# Designing a minibinder against a Bacillus sigma-70 region 2 protein

Our target is a Bacillus protein containing an RNA polymerase sigma-70 region 2 domain, and our sequence may cover only part of it.

Target sequence: MIRVKDIEIVEGLRKQDMLALHTAIDRYGDLIYKVVHSVLDTAHSKVLVDECVDDILLIVWYNISSYDEKRGKFRNWLISVAKFKAIDYKRKSNKVYQLQEFQQKIYVEGKNVNLTKYEGILSVNIFWEF

The site is mostly helical. It offers nonpolar side chains, including Met18, Leu19, Leu57, Leu58 and Trp61, an acidic stretch with Asp50, Asp54 and Asp55, and a loop carrying Gln16 and Asp17. Against it we set an 82-residue minibinder.

Starting binder: MEYKFSPRTLKVLDRILREQPGINIGPGFKVDGKPISLEDKVEFWRRAVEGLKESPEADEEAIKRAEKILKKYEEAYRREKQ

Every structure and outcome here comes from computational prediction, with nothing measured in a lab. Substitutions are always in the binder, and each variant is compared with the template, the best design so far. Only an improvement replaces the template.

## 1. Threonine 9 to serine

If we change threonine 9 to serine, the binder is predicted to hold the target more strongly. In the binder's first helix, threonine rests against the target's Ile25, whereas serine only grazes Ile25 and His22. Those contacts don't explain the gain, though an unbranched start to the side chain may suit the helix better. We carry Ser9 forward.

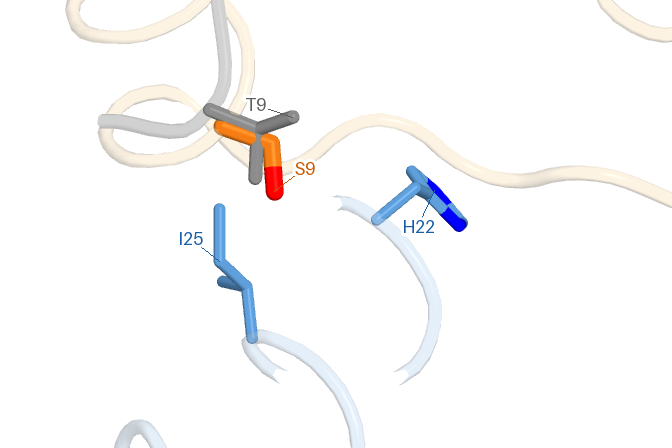
Threonine 9 to serine beside the target's His22 and Ile25, with the old side chain gray, the new one orange and target residues blue. The close-ups each come from a single predicted structure, whose polar contacts are dashed; only those that persist from model to model count as bonds in the text.

## 2. Arginine 8 to phenylalanine

With arginine 8 changed to phenylalanine, predicted affinity decreases sharply. Arg8, also in the first helix, lies against the target's Val53 and Leu57. The ring keeps both and adds Ile25 and Tyr33, so extra contact is no guarantee. Perhaps what matters is the positive charge removed from beside the target's acidic stretch.

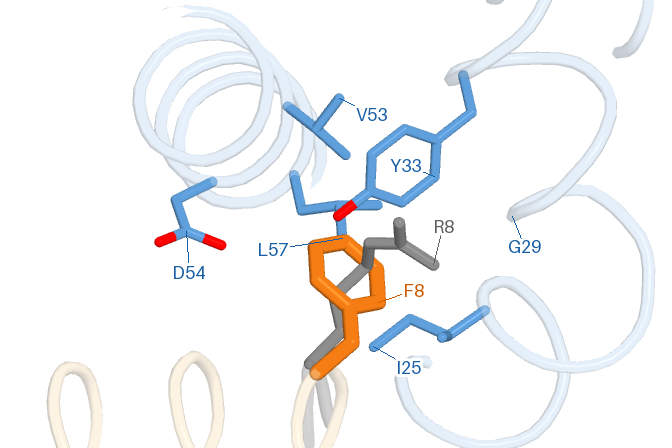
Arginine 8 to phenylalanine, with the target's Ile25, Tyr33, Val53, Asp54 and Leu57.

## 3. Valine 31 to tyrosine

If valine 31 becomes tyrosine, modelled binding is far poorer. Either residue touches the target's Val4 from a binder loop, and like-charge encounters involving the binder's Lys30 and Asp32 actually disappear. The contacts leave this loss unexplained, although the larger ring may disturb the loop.

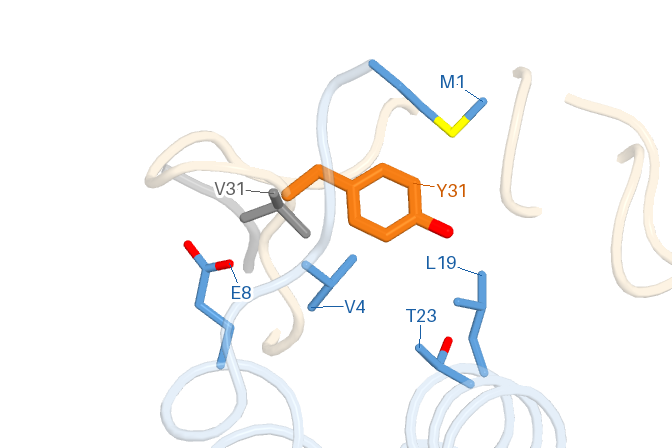
Valine 31 to tyrosine, with the target's Val4, Glu8, Leu19 and Thr23.

## 4. Phenylalanine 29 to valine

Introduce phenylalanine 29 to valine, and computed affinity falls steeply. This loop phenylalanine spreads across the target's Val4, Glu8, Asp17, Leu19, Ala20 and Thr23. Valine keeps Val4, Leu19, Ala20 and the backbone hydrogen bond to Asp17, but gives up the remaining packing, and contacts shift elsewhere too. It is probably too short to fill this space.

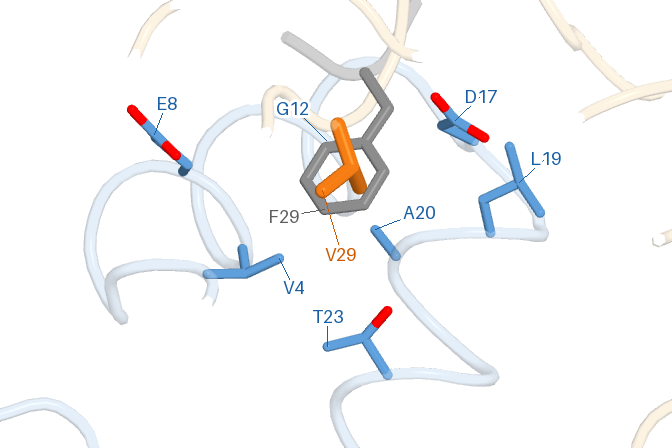
Phenylalanine 29 to valine, with the target's Val4, Glu8, Asp17, Leu19, Ala20 and Thr23.

## 5. Asparagine 24 to glutamate, isoleucine 36 to leucine

If we combine asparagine 24 to glutamate with isoleucine 36 to leucine, the template is predicted to remain much the better binder. Both sit in loops. Asn24 hydrogen-bonds to the backbone of the target's Lys15, while glutamate merely brushes Gln16. Residue 36 meets the target's Leu19 either way, and the binder's Phe29 and Asp32 lose contacts with the target's Glu8. We cannot separate the effects of these substitutions.

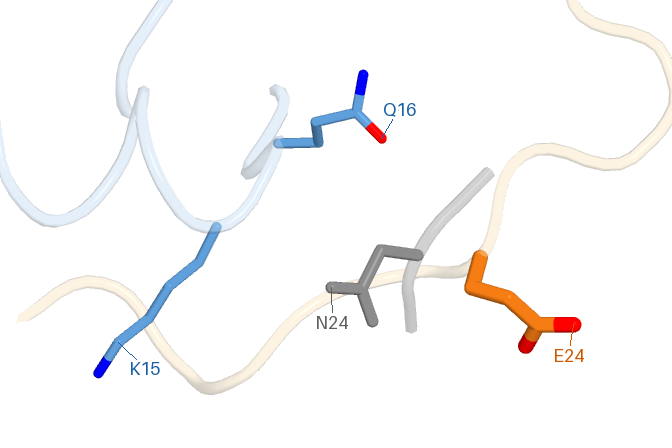
Asparagine 24 to glutamate, with the target's Lys15 and Gln16.

## 6. Tyrosine 3 to methionine, arginine 8 to tryptophan

Change tyrosine 3 to methionine and arginine 8 to tryptophan, and the binder is expected to bind far less strongly. Loop residue 3 keeps its contact with the target's Leu19. Tryptophan retains arginine's partners on the target, Val53 and Leu57, and adds Tyr33. This echoes Phe8, with a ring displacing a positive charge, but the methionine could also contribute.

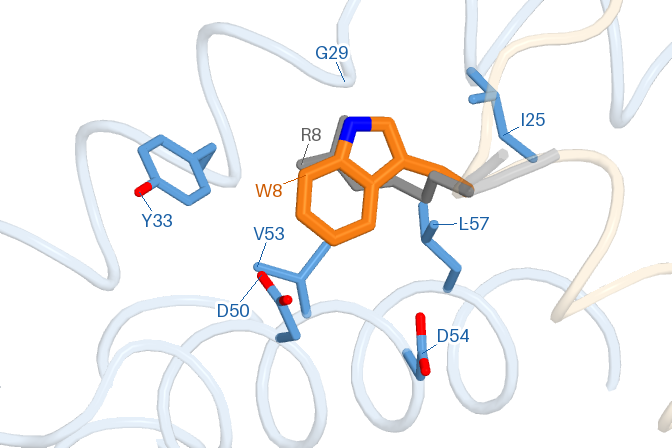
Arginine 8 to tryptophan, with the target's Tyr33, Asp50, Val53, Asp54 and Leu57.

## 7. Valine 12 to glutamine

Following valine 12 to glutamine, predicted affinity decreases greatly. Val12 sits in the first helix against the target's Asp54 and Leu57. The variant cannot be placed reliably on the target, so we have no new contacts to read. A longer, polar side chain plausibly fits badly where a small nonpolar one nestles.

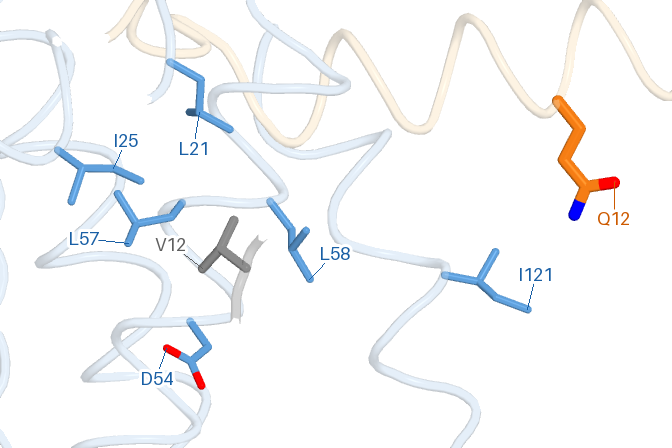
Valine 12 to glutamine, overlaid on the earlier design's pose, with the target's Leu21, Ile25, Asp54, Leu57 and Leu58.

## 8. Phenylalanine 44 to isoleucine

With phenylalanine 44 replaced by isoleucine, binding is likely to be much poorer. From the binder's second helix, Phe44 covers the target's Met18, Leu19 and His22. With isoleucine, the binding arrangement becomes uncertain. Both residues are hydrophobic, which suggests that the ring's reach and flat shape matter.

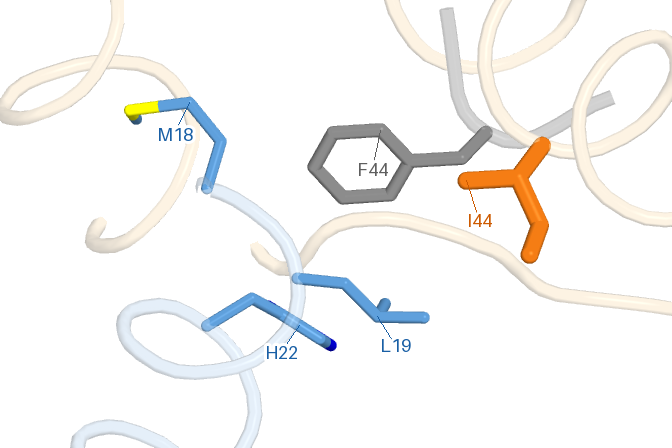
Phenylalanine 44 to isoleucine, with the target's Met18, Leu19 and His22.

## 9. Phenylalanine 5 to glutamate

Once we change phenylalanine 5 to glutamate, modelled affinity drops a long way. Phe5 lies in the binder's opening loop, against the target's His22. No trustworthy placement emerges for the variant, but a carboxylate is presumably a poor stand-in for a broad nonpolar face.

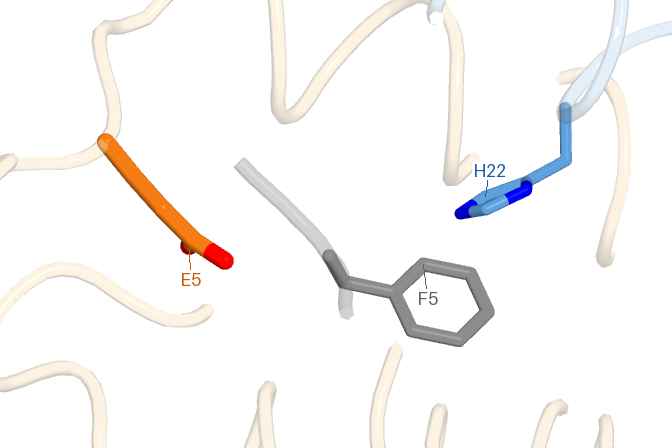
Phenylalanine 5 to glutamate, overlaid on the earlier design's pose, with the target's His22.

## 10. Phenylalanine 5 to histidine, lysine 11 to tyrosine

If phenylalanine 5 to histidine and lysine 11 to tyrosine go in together, the template is predicted to stay far ahead. In the template, Phe5 meets the target's His22, and Lys11, in the first helix, forms a salt bridge with the target's Asp54. The variant's position is again unresolved. The more polar ring, the missing charge or both could be responsible.

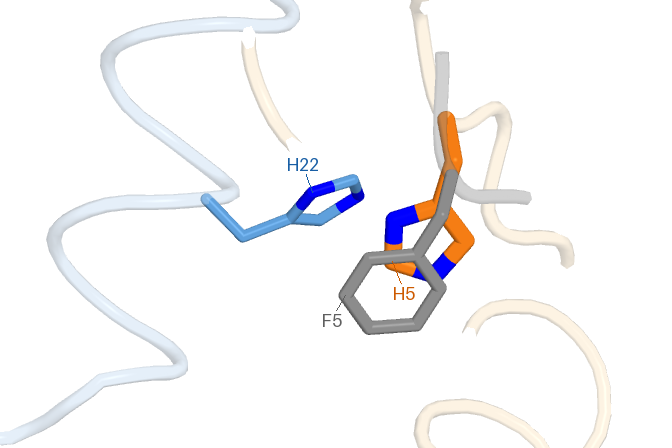
Phenylalanine 5 to histidine, with the target's His22.

## 11. Glutamine 20 to arginine

If we change glutamine 20 to arginine, the binder is predicted to bind much more weakly. Gln20, in the loop after the first helix, both leans on and hydrogen-bonds to the target's Trp61. Arginine loses that partnership and only skims the target's Gln16. The neutral amide seems to fit here in a way the longer, charged group does not.

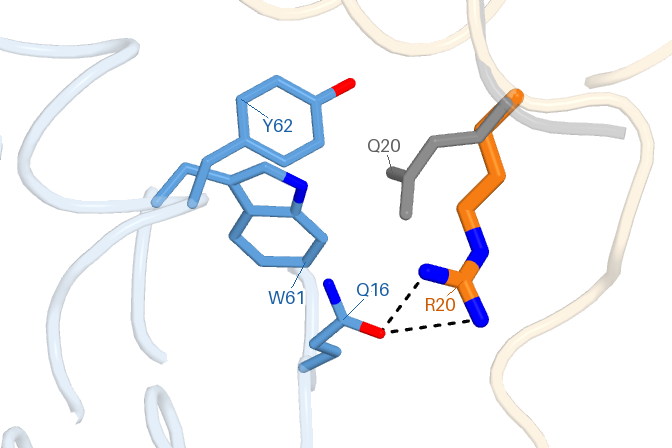
Glutamine 20 to arginine, with the target's Gln16, Trp61 and Tyr62.

## 12. Valine 12 to phenylalanine

After valine 12 to phenylalanine, computed affinity decreases steeply. Where valine meets the target's Asp54 and Leu57, the ring reaches Leu21, Ile25, Leu57 and Leu58. But the binder's Arg15 loses its salt bridge to the target's Asp55, and the binder's Ile16 leaves the target's Leu58 and picks up Tyr62. The bulk may be nudging the helix out of place. Together with glutamine, this suggests a space that suits something compact.

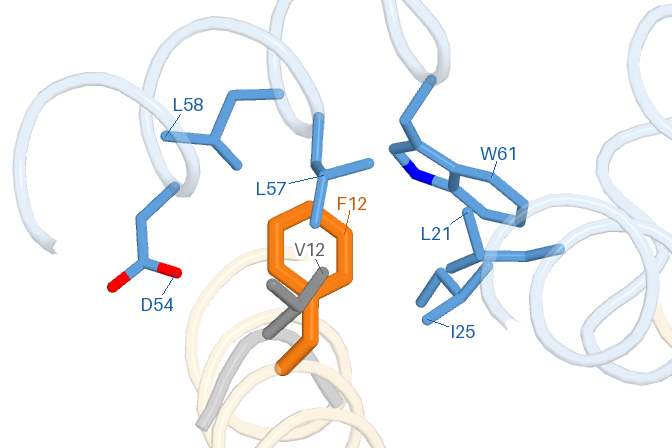
Valine 12 to phenylalanine, with the target's Leu21, Ile25, Asp54, Leu57, Leu58 and Trp61.

## 13. Glutamine 20 to asparagine

If glutamine 20 becomes asparagine, binding is expected to be poorer. The shorter amide hydrogen-bonds to the target's Tyr62 and gives up both the bond and the packing with Trp61. The predicted loss is milder than with arginine. Apparently an amide is useful, and glutamine's length lets it engage the tryptophan.

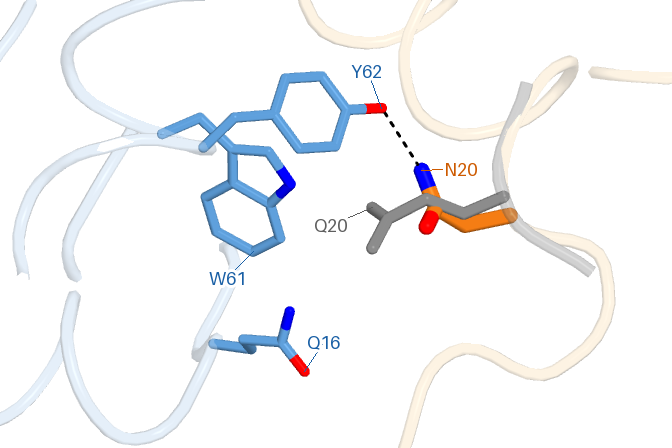
Glutamine 20 to asparagine, with the target's Gln16, Trp61 and Tyr62.

## 14. Lysine 41 to arginine

With lysine 41 to arginine introduced, predicted affinity rises. This residue in the second helix forms a salt bridge with the target's Asp17 both before and after. The partner is unchanged, so we can only infer that arginine's flat guanidinium group pairs with the carboxylate in a better geometry. The template now carries Ser9 and Arg41.

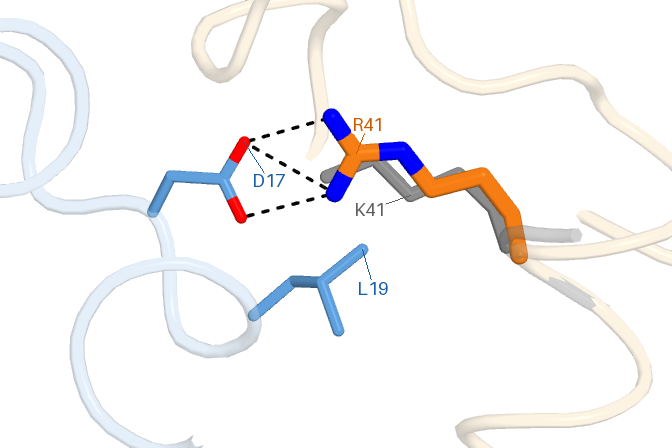
Lysine 41 to arginine, with the target's Asp17 and Leu19.

## 15. Arginine 41 to leucine

If we take arginine 41 to leucine, the template is predicted to be the better binder by a wide margin. The salt bridge to the target's Asp17 vanishes, and leucine finds no lasting contact in its place. A shorter, nonpolar side chain has little to offer an aspartate.

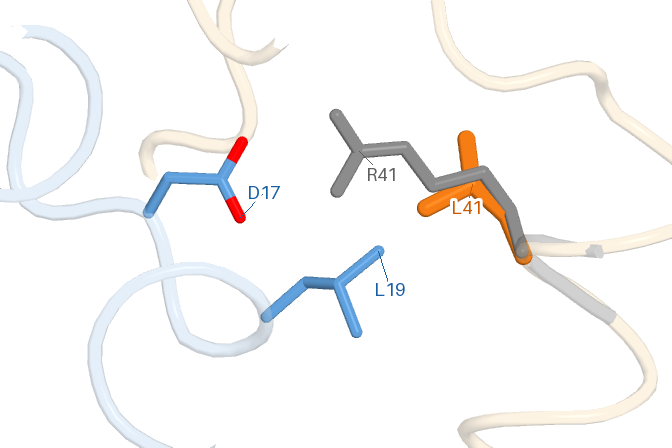
Arginine 41 to leucine, with the target's Asp17 and Leu19.

## 16. Arginine 41 to histidine

Change arginine 41 to histidine, and the binder is expected to bind less strongly. Histidine still reaches the target's Asp17, but through a hydrogen bond in place of a salt bridge. The predicted penalty is smaller than leucine's, consistent with a polar partner helping and a positive charge helping more.

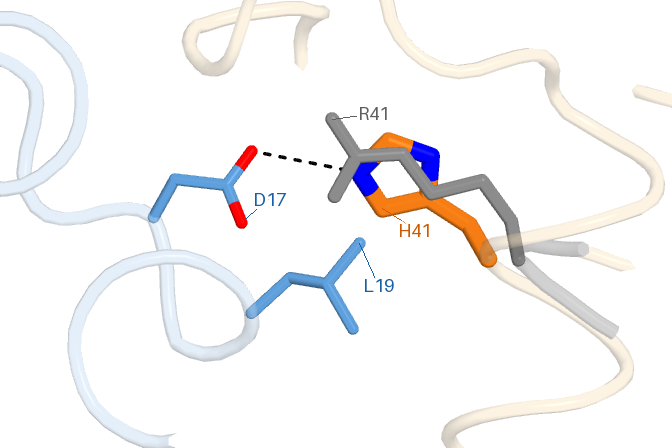
Arginine 41 to histidine, with the target's Asp17 and Leu19.

## 17. Lysine 30 to arginine

Following lysine 30 to arginine, modelled affinity is roughly maintained. In its loop, Lys30 sits near a like charge, the target's Lys15, while arginine makes only glancing contact with the target's Glu8. Neither seems to contribute much, and the template keeps lysine.

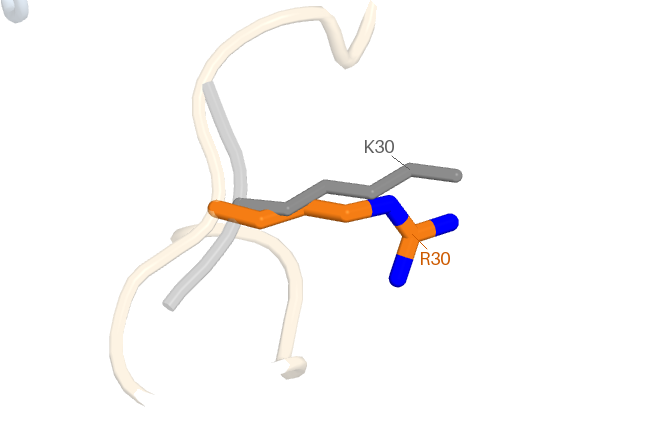
Lysine 30 to arginine, with no target residue near enough to be drawn.

## 18. Serine 9 to leucine

If serine 9 becomes leucine, predicted binding is comparable. Leucine settles against the target's His22 and Ile25, which serine hardly reaches. Meanwhile the binder's Arg8 leaves the target's Leu57 for Asp50 and Asp54, forming a salt bridge with Asp54 as the binder's Lys11 loses its own. Gains and losses may cancel, and small size is evidently not essential here. Ser9 stays.

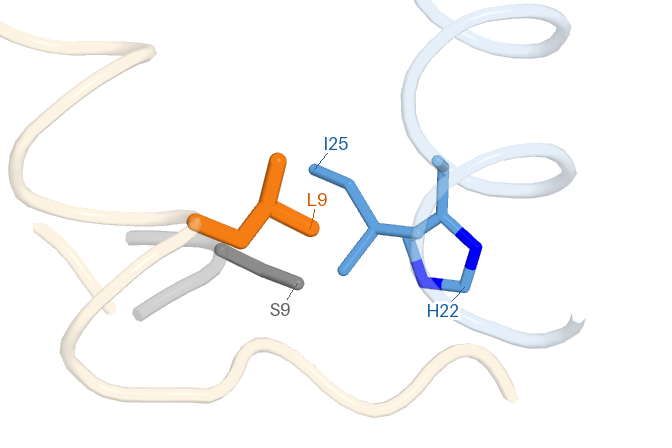
Serine 9 to leucine, with the target's His22 and Ile25.

## 19. Asparagine 24 to proline, phenylalanine 29 to leucine

With asparagine 24 to proline and phenylalanine 29 to leucine introduced together, computed affinity rises. In this template Asn24 only brushes the target's Lys15 and Gln16, whereas proline rests against Gln16 and may stiffen the loop. Leucine keeps the target's Glu8, Leu19 and Ala20, plus the backbone bond to Asp17, while letting go of Val4 and Thr23. The binder's Val31 also leaves the target's Val4. Unlike valine at position 29, leucine still reaches Glu8, but we cannot credit either substitution alone. Both are carried forward.

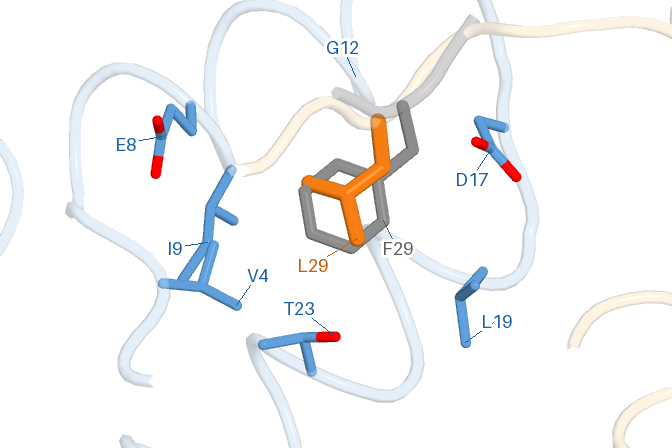
Phenylalanine 29 to leucine, with the target's Val4, Glu8, Asp17, Leu19 and Thr23.

## The resulting design

Our best design carries Ser9, Pro24, Leu29 and Arg41. It is predicted to bind far better than the starting binder, and its interface is modelled with confidence.

Final binder: MEYKFSPRSLKVLDRILREQPGIPIGPGLKVDGKPISLEDRVEFWRRAVEGLKESPEADEEAIKRAEKILKKYEEAYRREKQ

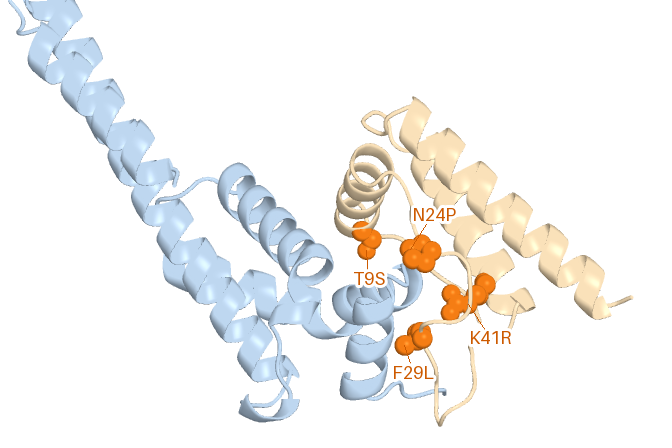
The whole final complex, with the target pale blue, the binder pale orange and side chains that differ from the start as orange spheres.

## What this target wants

The predictions favor nonpolar cover over the target's Met18, Leu19 and His22, with the binder's Phe44 spanning them and Phe5 against His22. The binder's Tyr3, Leu13, Ile36 and Trp45 also cover this patch, though none is tested alone. Along the first helix, the predictions favor compact Val12 against the target's Leu57, with the untested Ile16 meeting Leu58 and Trp61.

Around that core, they favor positive charge facing the target's aspartates. The clearest case is binder position 41 opposite Asp17, where arginine leads. In the final model, the binder's Arg8, Lys11 and Arg15 pair with the target's Asp50, Asp54 and Asp55, respectively. Binder position 20 favors glutamine, whose amide reaches the target's Trp61.

In the binder's loop, position 29 appears to need a nonpolar side chain longer than valine, and leucine does well alongside Pro24. There is latitude at position 9 for serine or leucine, and at position 30 for lysine or arginine.

Finally, the predictions argue against aromatic rings at binder positions 8, 12 and 31, glutamine at 12, glutamate at 5, isoleucine at 44 and loss of the charge at 41. On this surface, added contact can come with weaker predicted binding, so look for side chains that fit while leaving their neighbors' interactions intact.